# Sequence changes in an antibody Fv modelled against HMF1

The target was Protein HMF1 from Saccharomycetales: MKQVTWEQVGQKFNPILSPAYISNGLVLSSGSVGVRSDGVVAETAAEQTTLAIENMKTVLEKSGSNLNKVVKVLLFITDEKDSKVVNEVYHKYFPHSPARSCVIVKFPSTSLKVELECVAEVV

The starting Fv, with its heavy (H:) and light (L:) chains each numbered sequentially, was: VH: QVQLVQSGAEVKKPGASVKVSCKAFGYTFTKSSIHWVRQAPGQGLEWVGWISPEVPMENYAQKFQGRVTMTRDTSISTAYMELSRLRSDDTAVYYCARYADGGKASVIWGQGTMVTVSS VL: DIQMTQSPSSVSASVGDRVTIACRASESVSKYLNWYQQRPGKAPQLLIYAATSLQSGVPSRFSGSGSGTDFTLTINSLQPEDFATYYCQQTLSVPNTFGGGTKLEIK

Modelled complex:
Amino acid sequence: MKQVTWEQVGQKFNPILSPAYISNGLVLSSGSVGVRSDGVVAETAAEQTTLAIENMKTVLEKSGSNLNKVVKVLLFITDEKDSKVVNEVYHKYFPHSPARSCVIVKFPSTSLKVELECVAEVV
Amino acid sequence: QVQLVQSGAEVKKPGASVKVSCKAFGYTFTKSSIHWVRQAPGQGLEWVGWISPEVPMENYAQKFQGRVTMTRDTSISTAYMELSRLRSDDTAVYYCARYADGGKASVIWGQGTMVTVSS
Amino acid sequence: DIQMTQSPSSVSASVGDRVTIACRASESVSKYLNWYQQRPGKAPQLLIYAATSLQSGVPSRFSGSGSGTDFTLTINSLQPEDFATYYCQQTLSVPNTFGGGTKLEIK
Repeated sequence: MKQVTWEQVGQKFNPILSPAYISNGLVLSSGSVGVRSDGVVAETAAEQTTLAIENMKTVLEKSGSNLNKVVKVLLFITDEKDSKVVNEVYHKYFPHSPARSCVIVKFPSTSLKVELECVAEVV
Repeated sequence: QVQLVQSGAEVKKPGASVKVSCKAFGYTFTKSSIHWVRQAPGQGLEWVGWISPEVPMENYAQKFQGRVTMTRDTSISTAYMELSRLRSDDTAVYYCARYADGGKASVIWGQGTMVTVSS
Repeated sequence: DIQMTQSPSSVSASVGDRVTIACRASESVSKYLNWYQQRPGKAPQLLIYAATSLQSGVPSRFSGSGSGTDFTLTINSLQPEDFATYYCQQTLSVPNTFGGGTKLEIK
């Protein structure tokens, strides 16, 4: 198994978790959220979904994979009323329809509306 | 009306630390990120890092990793930047800047804090 | 890190002139590009965000264009208060790097 480091994905070191691990030809990612690289949380669920998937894309690319290789997604949202707009954005990024669960959760930050994590195949 | 007010100028010796404060007025402090940017005399702008009161996240430029610590106290709407093991090439004006989502007042700068490092 | 290259490093112009300032990113930053004005002895001020969007309160003689790697700040009909240093900054990735600056001087 191989750790993907925070430095490799251009983020601050965190001793508790990694952005991803590579094991047995799979990339297993941590959750990505809708935060811009300037530290601002986007206002809407649609914008947060776009940013979360773009942030996940960066992790995958630094891990030797890409969005087209994603086979499993966990999707976390805070409000079932956002489900439609989140899925509209999501489908544009994942037209191959990977296996997925979506659950309603509460995040420590009340500004967060969306989080995703994934499993992808190494390219 | 949106304003960031920074602490006053500091003179430090090499090896010391400095802590600059940045107090926010006129907006919800927890709905933005605070960036720190420095400018050496006669030089351009250099990004130091940011801290987000919205989420428990911060990011520093690699050259400052291990020497800079950014903190906040949301009860008094204040962000801090501490830089340790100072050396003469850390002499600069240090700015805080608030970054927010949306077009209105997307980025607002503090007035700057001169930090001079000399023997 | 994404490198931001500004050109020219300085330009001399007269009141009423049209000036363009270029900013090139070493890799695509999409539209995540800000322009700042810094007058001597003052903090920077935001002019343009998201490559093309004019910040509230900024005169319409300022405009931004571009996306991806090549960006331009244009100042139509220079005014005396426009003689300053201009910086671009990308905000797509950490570190949120600045360009080296372009000093605009009176001719």

All structures and outcomes here came from computational prediction, and none was measured.

## 1. V to Y at position H:55

With V changed to Y at position H:55, the complex was predicted to form less readily. In the starting design, this CDR-H2 valine rested against target L112. The tyrosine variant could not be placed reliably, but a large ring with a polar tip may have fitted poorly where a compact hydrophobic group had sat.

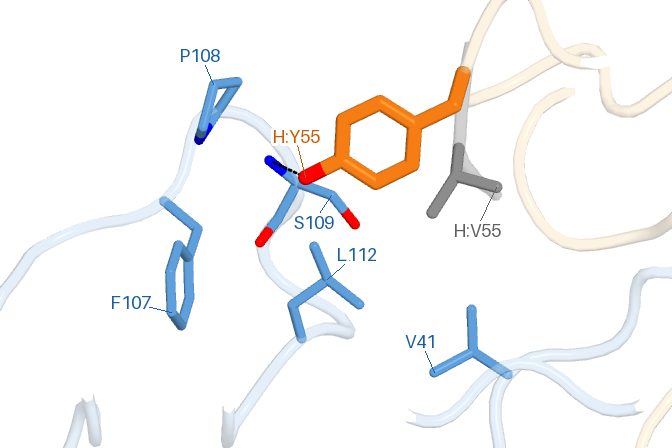
V (gray) to Y (orange) at position H:55, with target residues including V41 and L112 in blue. Only one of the repeated predictions is pictured each time, with dashes for its possible hydrogen bonds; the discussion ignores those that don't recur across predictions.

## 2. T to A at position L:91

Swapping T to A at position L:91 left a weaker predicted binder. The CDR-L3 threonine had touched target D38 and hydrogen-bonded to target S37 through its own backbone. Alanine keeps that backbone, so the smaller side chain was the likelier cause, although the new arrangement was uncertain.

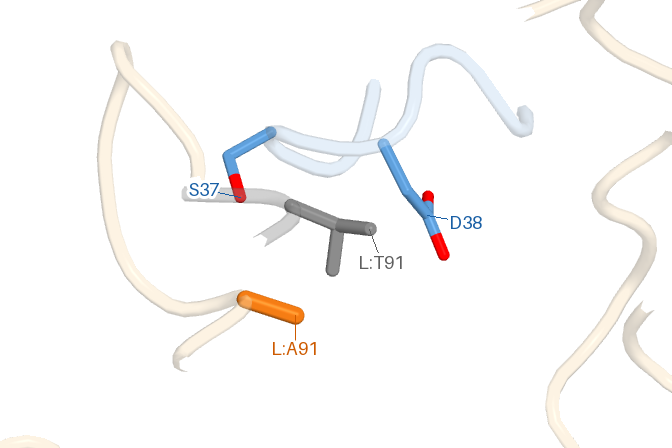
T to A at position L:91, with target S37 and D38.

## 3. E to N at position H:58

Judged against the best design so far, still the start, E to N at position H:58 greatly diminished predicted binding. The CDR-H2 glutamate had lain against target K12 and formed a salt bridge with it. Asparagine is shorter and uncharged, but without a dependable structure, neither difference could be singled out as the cause.

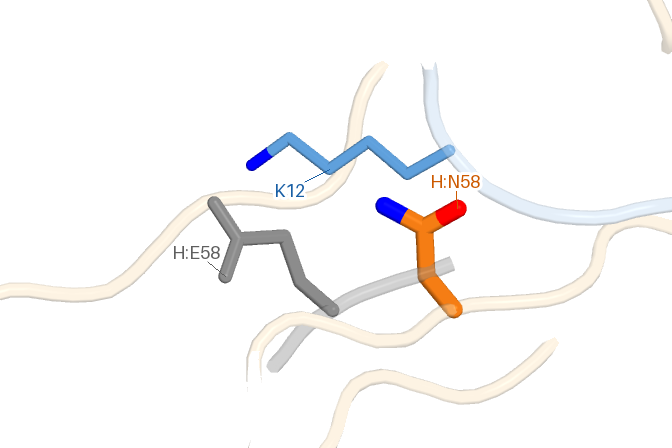
E to N at position H:58, with target K12.

## 4. Changes at H:58, H:101 and L:94

All told, the variant combining E to Q at position H:58, D to L at position H:101 and V to L at position L:94 was predicted to bind about as well as the start. H:Q58 still touched target K12, without the salt bridge, and L:L94 kept the contact with target S37.

In CDR-H3, H:D101 had made a salt bridge to target R36 and a hydrogen bond to the backbone of target E43. Leucine gave up both, but met target V40 and removed a negative charge near target E43 and E47. H:Y99 also lost contact with target D38. Gains and losses may have cancelled, and the changes were not kept.

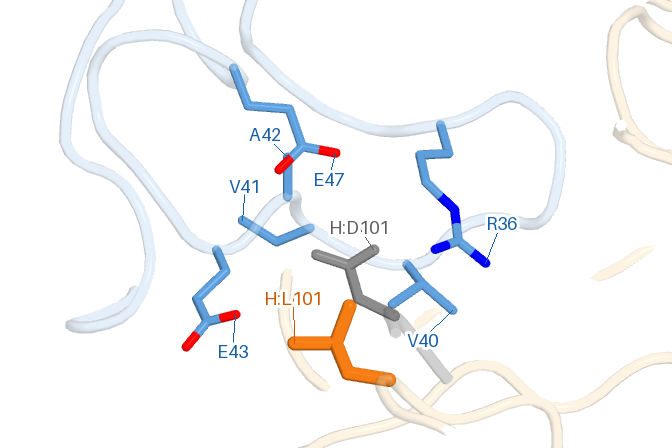
D to L at position H:101, with target R36, V40, E43 and E47.

## 5. M to D at position H:57

With M changed to D at position H:57, the complex was expected to form far less readily. The CDR-H2 methionine had only grazed target V35, so lost contact alone hardly explained the drop. No reliable placement emerged, though a charge may have been costly beside that hydrophobic residue.

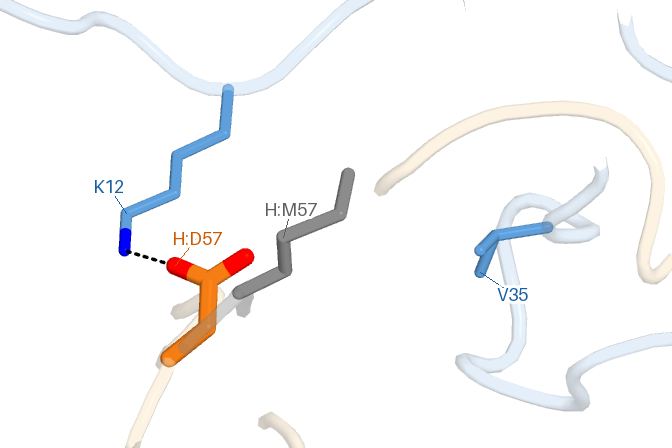
M to D at position H:57, with target K12 and V35.

## 6. S to L at position H:33

Swapping S to L at position H:33 made the Fv a much weaker predicted binder. This CDR-H1 serine had hydrogen-bonded to the backbone of target D38 and sat against target G39. Leucine lacks the hydroxyl and was probably too bulky for so close an approach, although the variant's geometry remained unresolved.

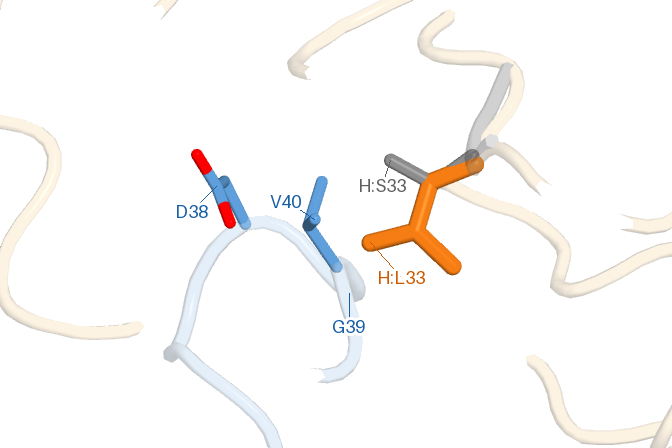
S to L at position H:33, laid onto the earlier design's pose, with target D38, G39 and V40.

## 7. E to Y at position H:58

Compared with the start, E to Y at position H:58 left predicted binding about the same and was not kept. Tyrosine lost the salt bridge but still lay against target K12. Aromatic rings can sit well along a lysine side chain, and the result suggested that the charge pair was dispensable.

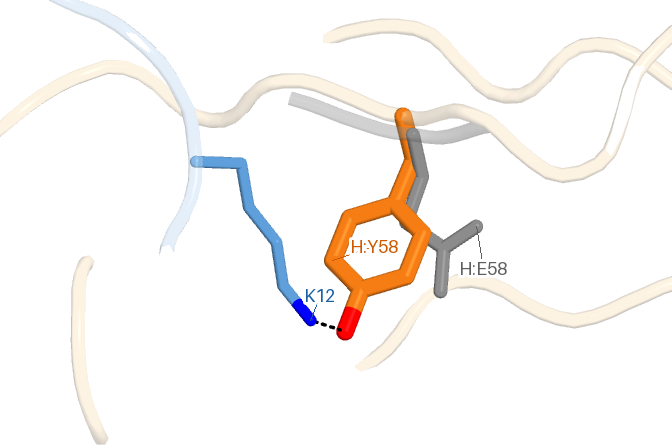
E to Y at position H:58, with target K12.

## 8. E to H at position H:54

Overall, the variant with E to H at position H:54 was predicted to bind more weakly. The CDR-H2 glutamate had leaned on target V41, whereas histidine yielded no trustworthy pose. Its stiffer, mostly neutral ring may have been a poor substitute for a flexible acidic side chain.

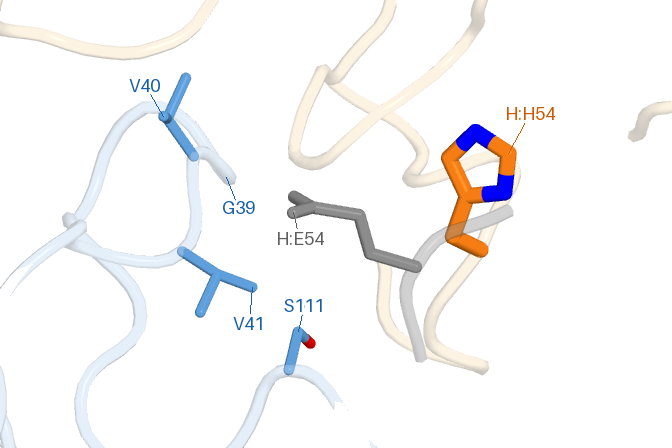
E to H at position H:54, with target G39, V40, V41 and S111.

## 9. E to T at position H:58

With E changed to T at position H:58, the complex was predicted to form about as readily, and the start remained the best design so far. Threonine, like tyrosine, touched target K12 without a salt bridge. Since it too is short and neutral, neither length nor charge alone explained the asparagine result.

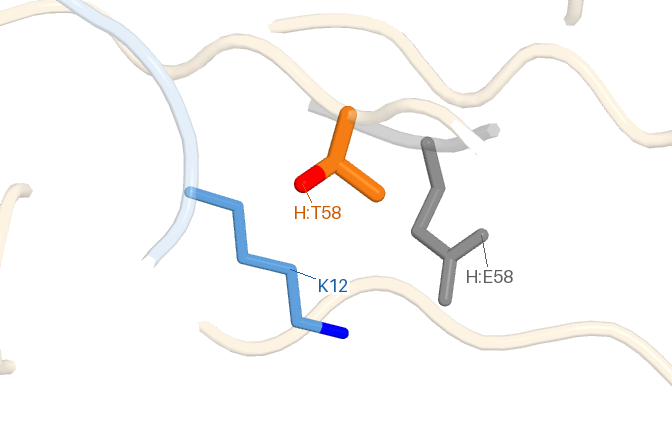
E to T at position H:58, with target K12.

## 10. V to L at position H:55

Swapping V to L at position H:55 produced a stronger predicted binder, which became the best design so far. Leucine kept the contact with target L112 and also reached target V41. Meanwhile, H:E54 lost contact with that valine, and L:T91 with target D38. Read alongside the tyrosine variant, this suggested that the hydrophobic patch suited a modestly longer aliphatic side chain.

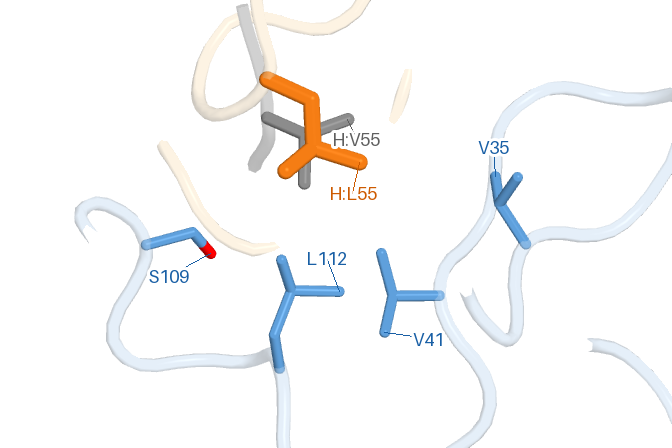
V to L at position H:55, with target V35, V41, S109 and L112.

## 11. D to L at position H:101

Judged against the H:L55 design, D to L at position H:101 diminished predicted binding. Leucine again touched target V40 while giving up the salt bridge to target R36 and the hydrogen bond to the backbone of target E43. Those bonds apparently outweighed any repulsion from nearby acids. Variant 4 had tolerated this change, but with two accompanying changes and valine at H:55.

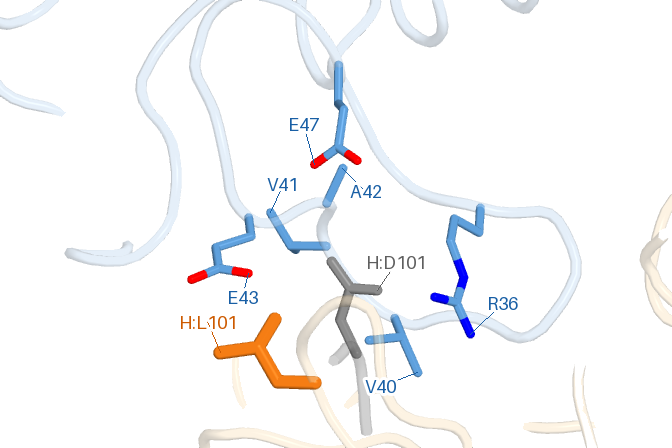
D to L at position H:101, with target R36, V40, E43 and E47.

## 12. Changes at H:50, H:55 and H:101

Taken together, W to R at position H:50, L to N at position H:55 and D to P at position H:101 gave far weaker predicted binding. In CDR-H2, H:W50 had covered target S37, D38 and G39 and hydrogen-bonded to that serine's backbone. The variant removed this ring, the leucine against target V41 and L112, and the charge partner of target R36. It could not be positioned with confidence, and each change's share of the loss was unknown.

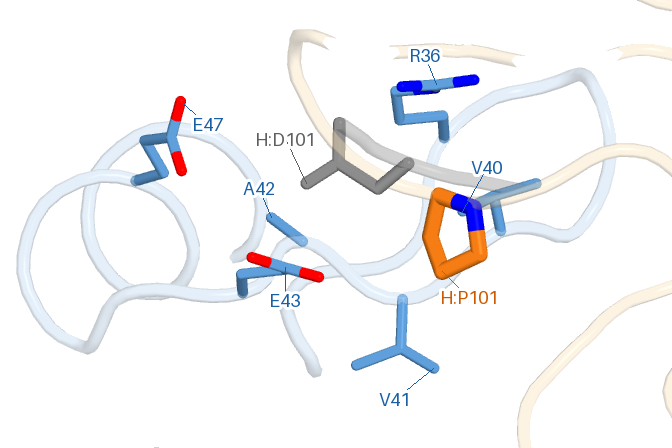
D to P at position H:101, laid onto the earlier design's pose, with target R36, V40 and E43.

## 13. S to N at position H:52

With S changed to N at position H:52, the complex was predicted to form far more readily, and the change was carried forward. This CDR-H2 serine had hydrogen-bonded to the backbone of target G39 at the start, but had no consistent contact in the H:L55 design. Asparagine made that bond, plausibly through its longer reach. Hydrogen bonds also appeared from H:E54 to target T110 and from H:N59 to the backbone of target K12, suggesting that the whole loop sat better.

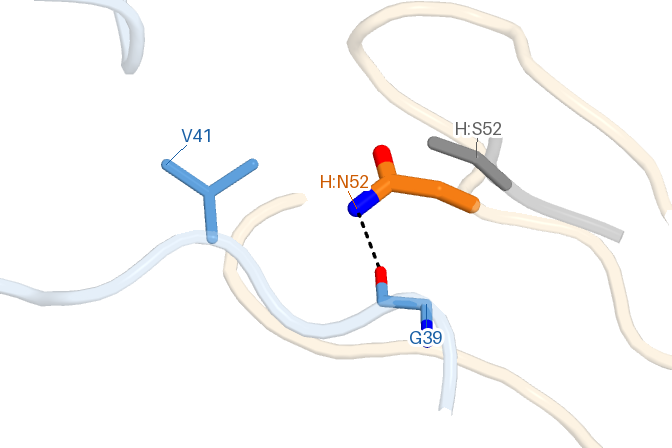
S to N at position H:52, with target G39 and V41.

## 14. Changes at H:32, H:58 and H:105

Swapping S to G at position H:32, E to Q at position H:58 and A to L at position H:105 gave a stronger predicted binder. H:G32 in CDR-H1 brushed target G39, and H:L105 in CDR-H3 brushed target R36 and D38, where neither predecessor had held a contact. H:Q58 stayed against target K12 without the salt bridge.

Elsewhere, H:E54 settled against target S111, and L:N96 hydrogen-bonded to the backbone of target S37. H:D101 gained packing with target R36 and no longer lay near target E47, but lost its bond to target E43. H:Y99 lost contact with target D38. No single change could be credited, and all three entered the best design so far.

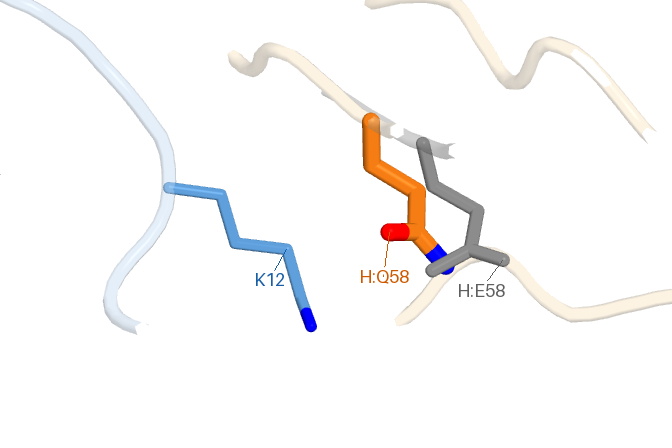
E to Q at position H:58, with target K12.

## 15. L to Y at position L:92

Set against variant 14, L to Y at position L:92 made little difference to predicted binding and was not kept. Both residues hydrogen-bonded to target S37 through the CDR-L3 backbone, which probably explained why the side chain mattered little.

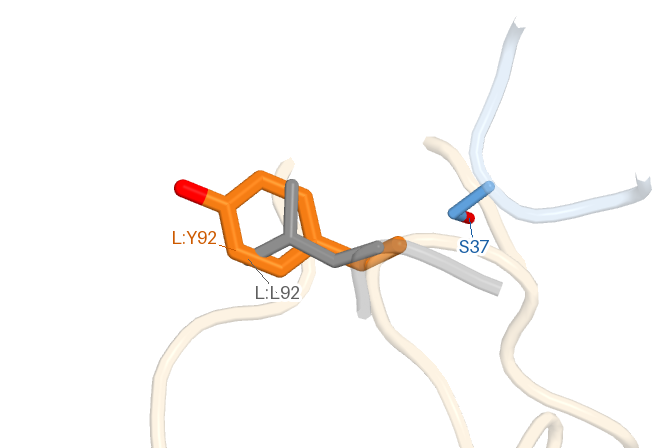
L to Y at position L:92, with target S37.

## 16. L to F at position L:92

All told, the variant with L to F at position L:92 was expected to bind much as before and was set aside. Its backbone bond to target S37 persisted, although that of L:T91 disappeared. H:D101 lost its packing with target R36 and lay near the like charge of target E43, with no evident net cost.

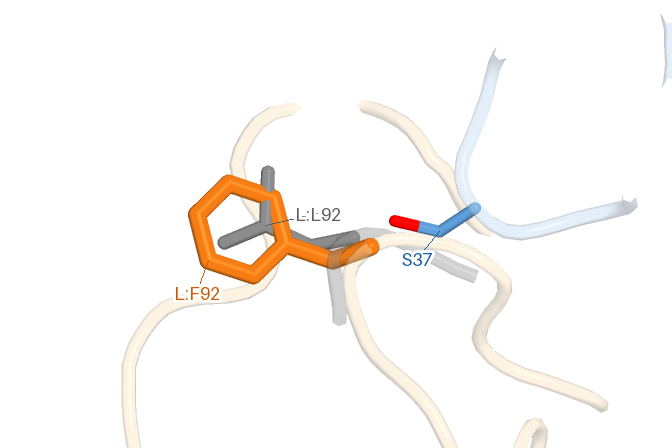
L to F at position L:92, with target S37.

## 17. Changes at H:57, H:58 and H:59

With M to Y at position H:57, Q to L at position H:58 and N to D at position H:59, the complex was predicted to form far less readily. H:Y57 kept contact with target V35 and added V33, while H:L58 stayed against target K12. H:N59 had skimmed target G10, Q11 and K12, but aspartate skimmed only the lysine. H:E54 lost its packing with target S111, and L:T91 and L:V94 lost contacts with target S37. The combined changes may therefore have shifted the whole Fv, and they were dropped.

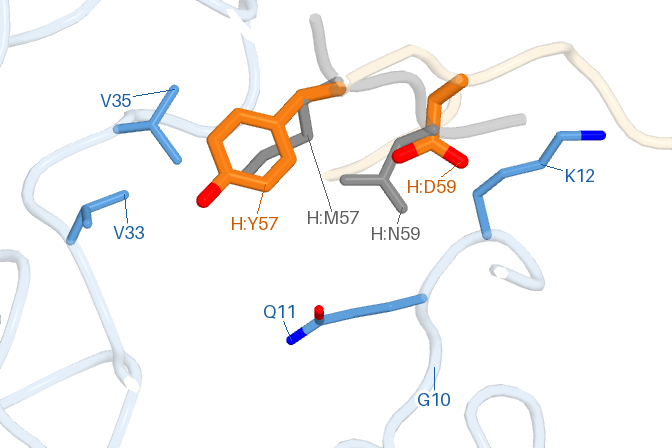
M to Y at position H:57 and N to D at position H:59, with target G10, Q11, K12, V33 and V35.

## What the predictions favored

Variant 14 was the best overall, with far stronger predicted binding than the start and a confidently modelled interface. It carried H:G32, H:N52, H:L55, H:Q58 and H:L105, with the light chain unchanged.

Its sequence was: VH: QVQLVQSGAEVKKPGASVKVSCKAFGYTFTKGSIHWVRQAPGQGLEWVGWINPELPMQNYAQKFQGRVTMTRDTSISTAYMELSRLRSDDTAVYYCARYADGGKLSVIWGQGTMVTVSS VL: DIQMTQSPSSVSASVGDRVTIACRASESVSKYLNWYQQRPGKAPQLLIYAATSLQSGVPSRFSGSGSGTDFTLTINSLQPEDFATYYCQQTLSVPNTFGGGTKLEIK

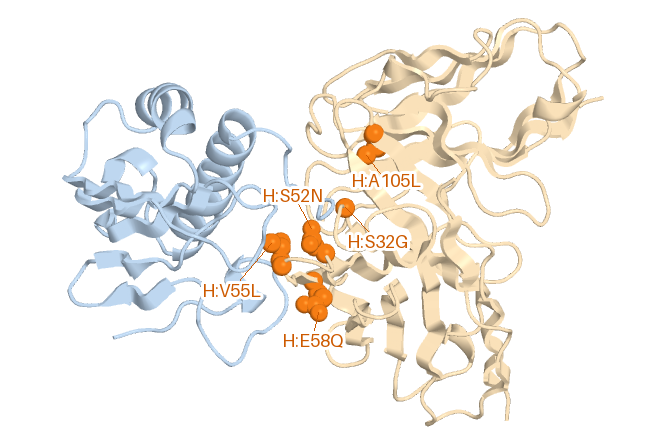
The final complex, with the target in pale blue, the binder in pale orange and side chains that differ from the start as orange spheres.

The predictions favored a close, hydrogen-bonded fit around the target loop from R36 to G39. Small H:S33, aromatic H:H35 and H:W50, and the amide H:N52 engaged its backbone, while acidic H:D101 paired with target R36. The backbone of L:91 to L:93 held target S37, helped by L:V94 and L:N96. Beside this core, aliphatic H:L55 spanned target V41 and L112, H:M57 met target V35, and H:E54 hydrogen-bonded to target S109, T110 and S111.

There was latitude at L:92, which accepted aromatic rings, and at H:58, where several neutral side chains could rest on target K12. The predictions argued against leucine at H:33 or H:101, histidine at H:54, tyrosine at H:55, aspartate at H:57, asparagine at H:58 and alanine at L:91.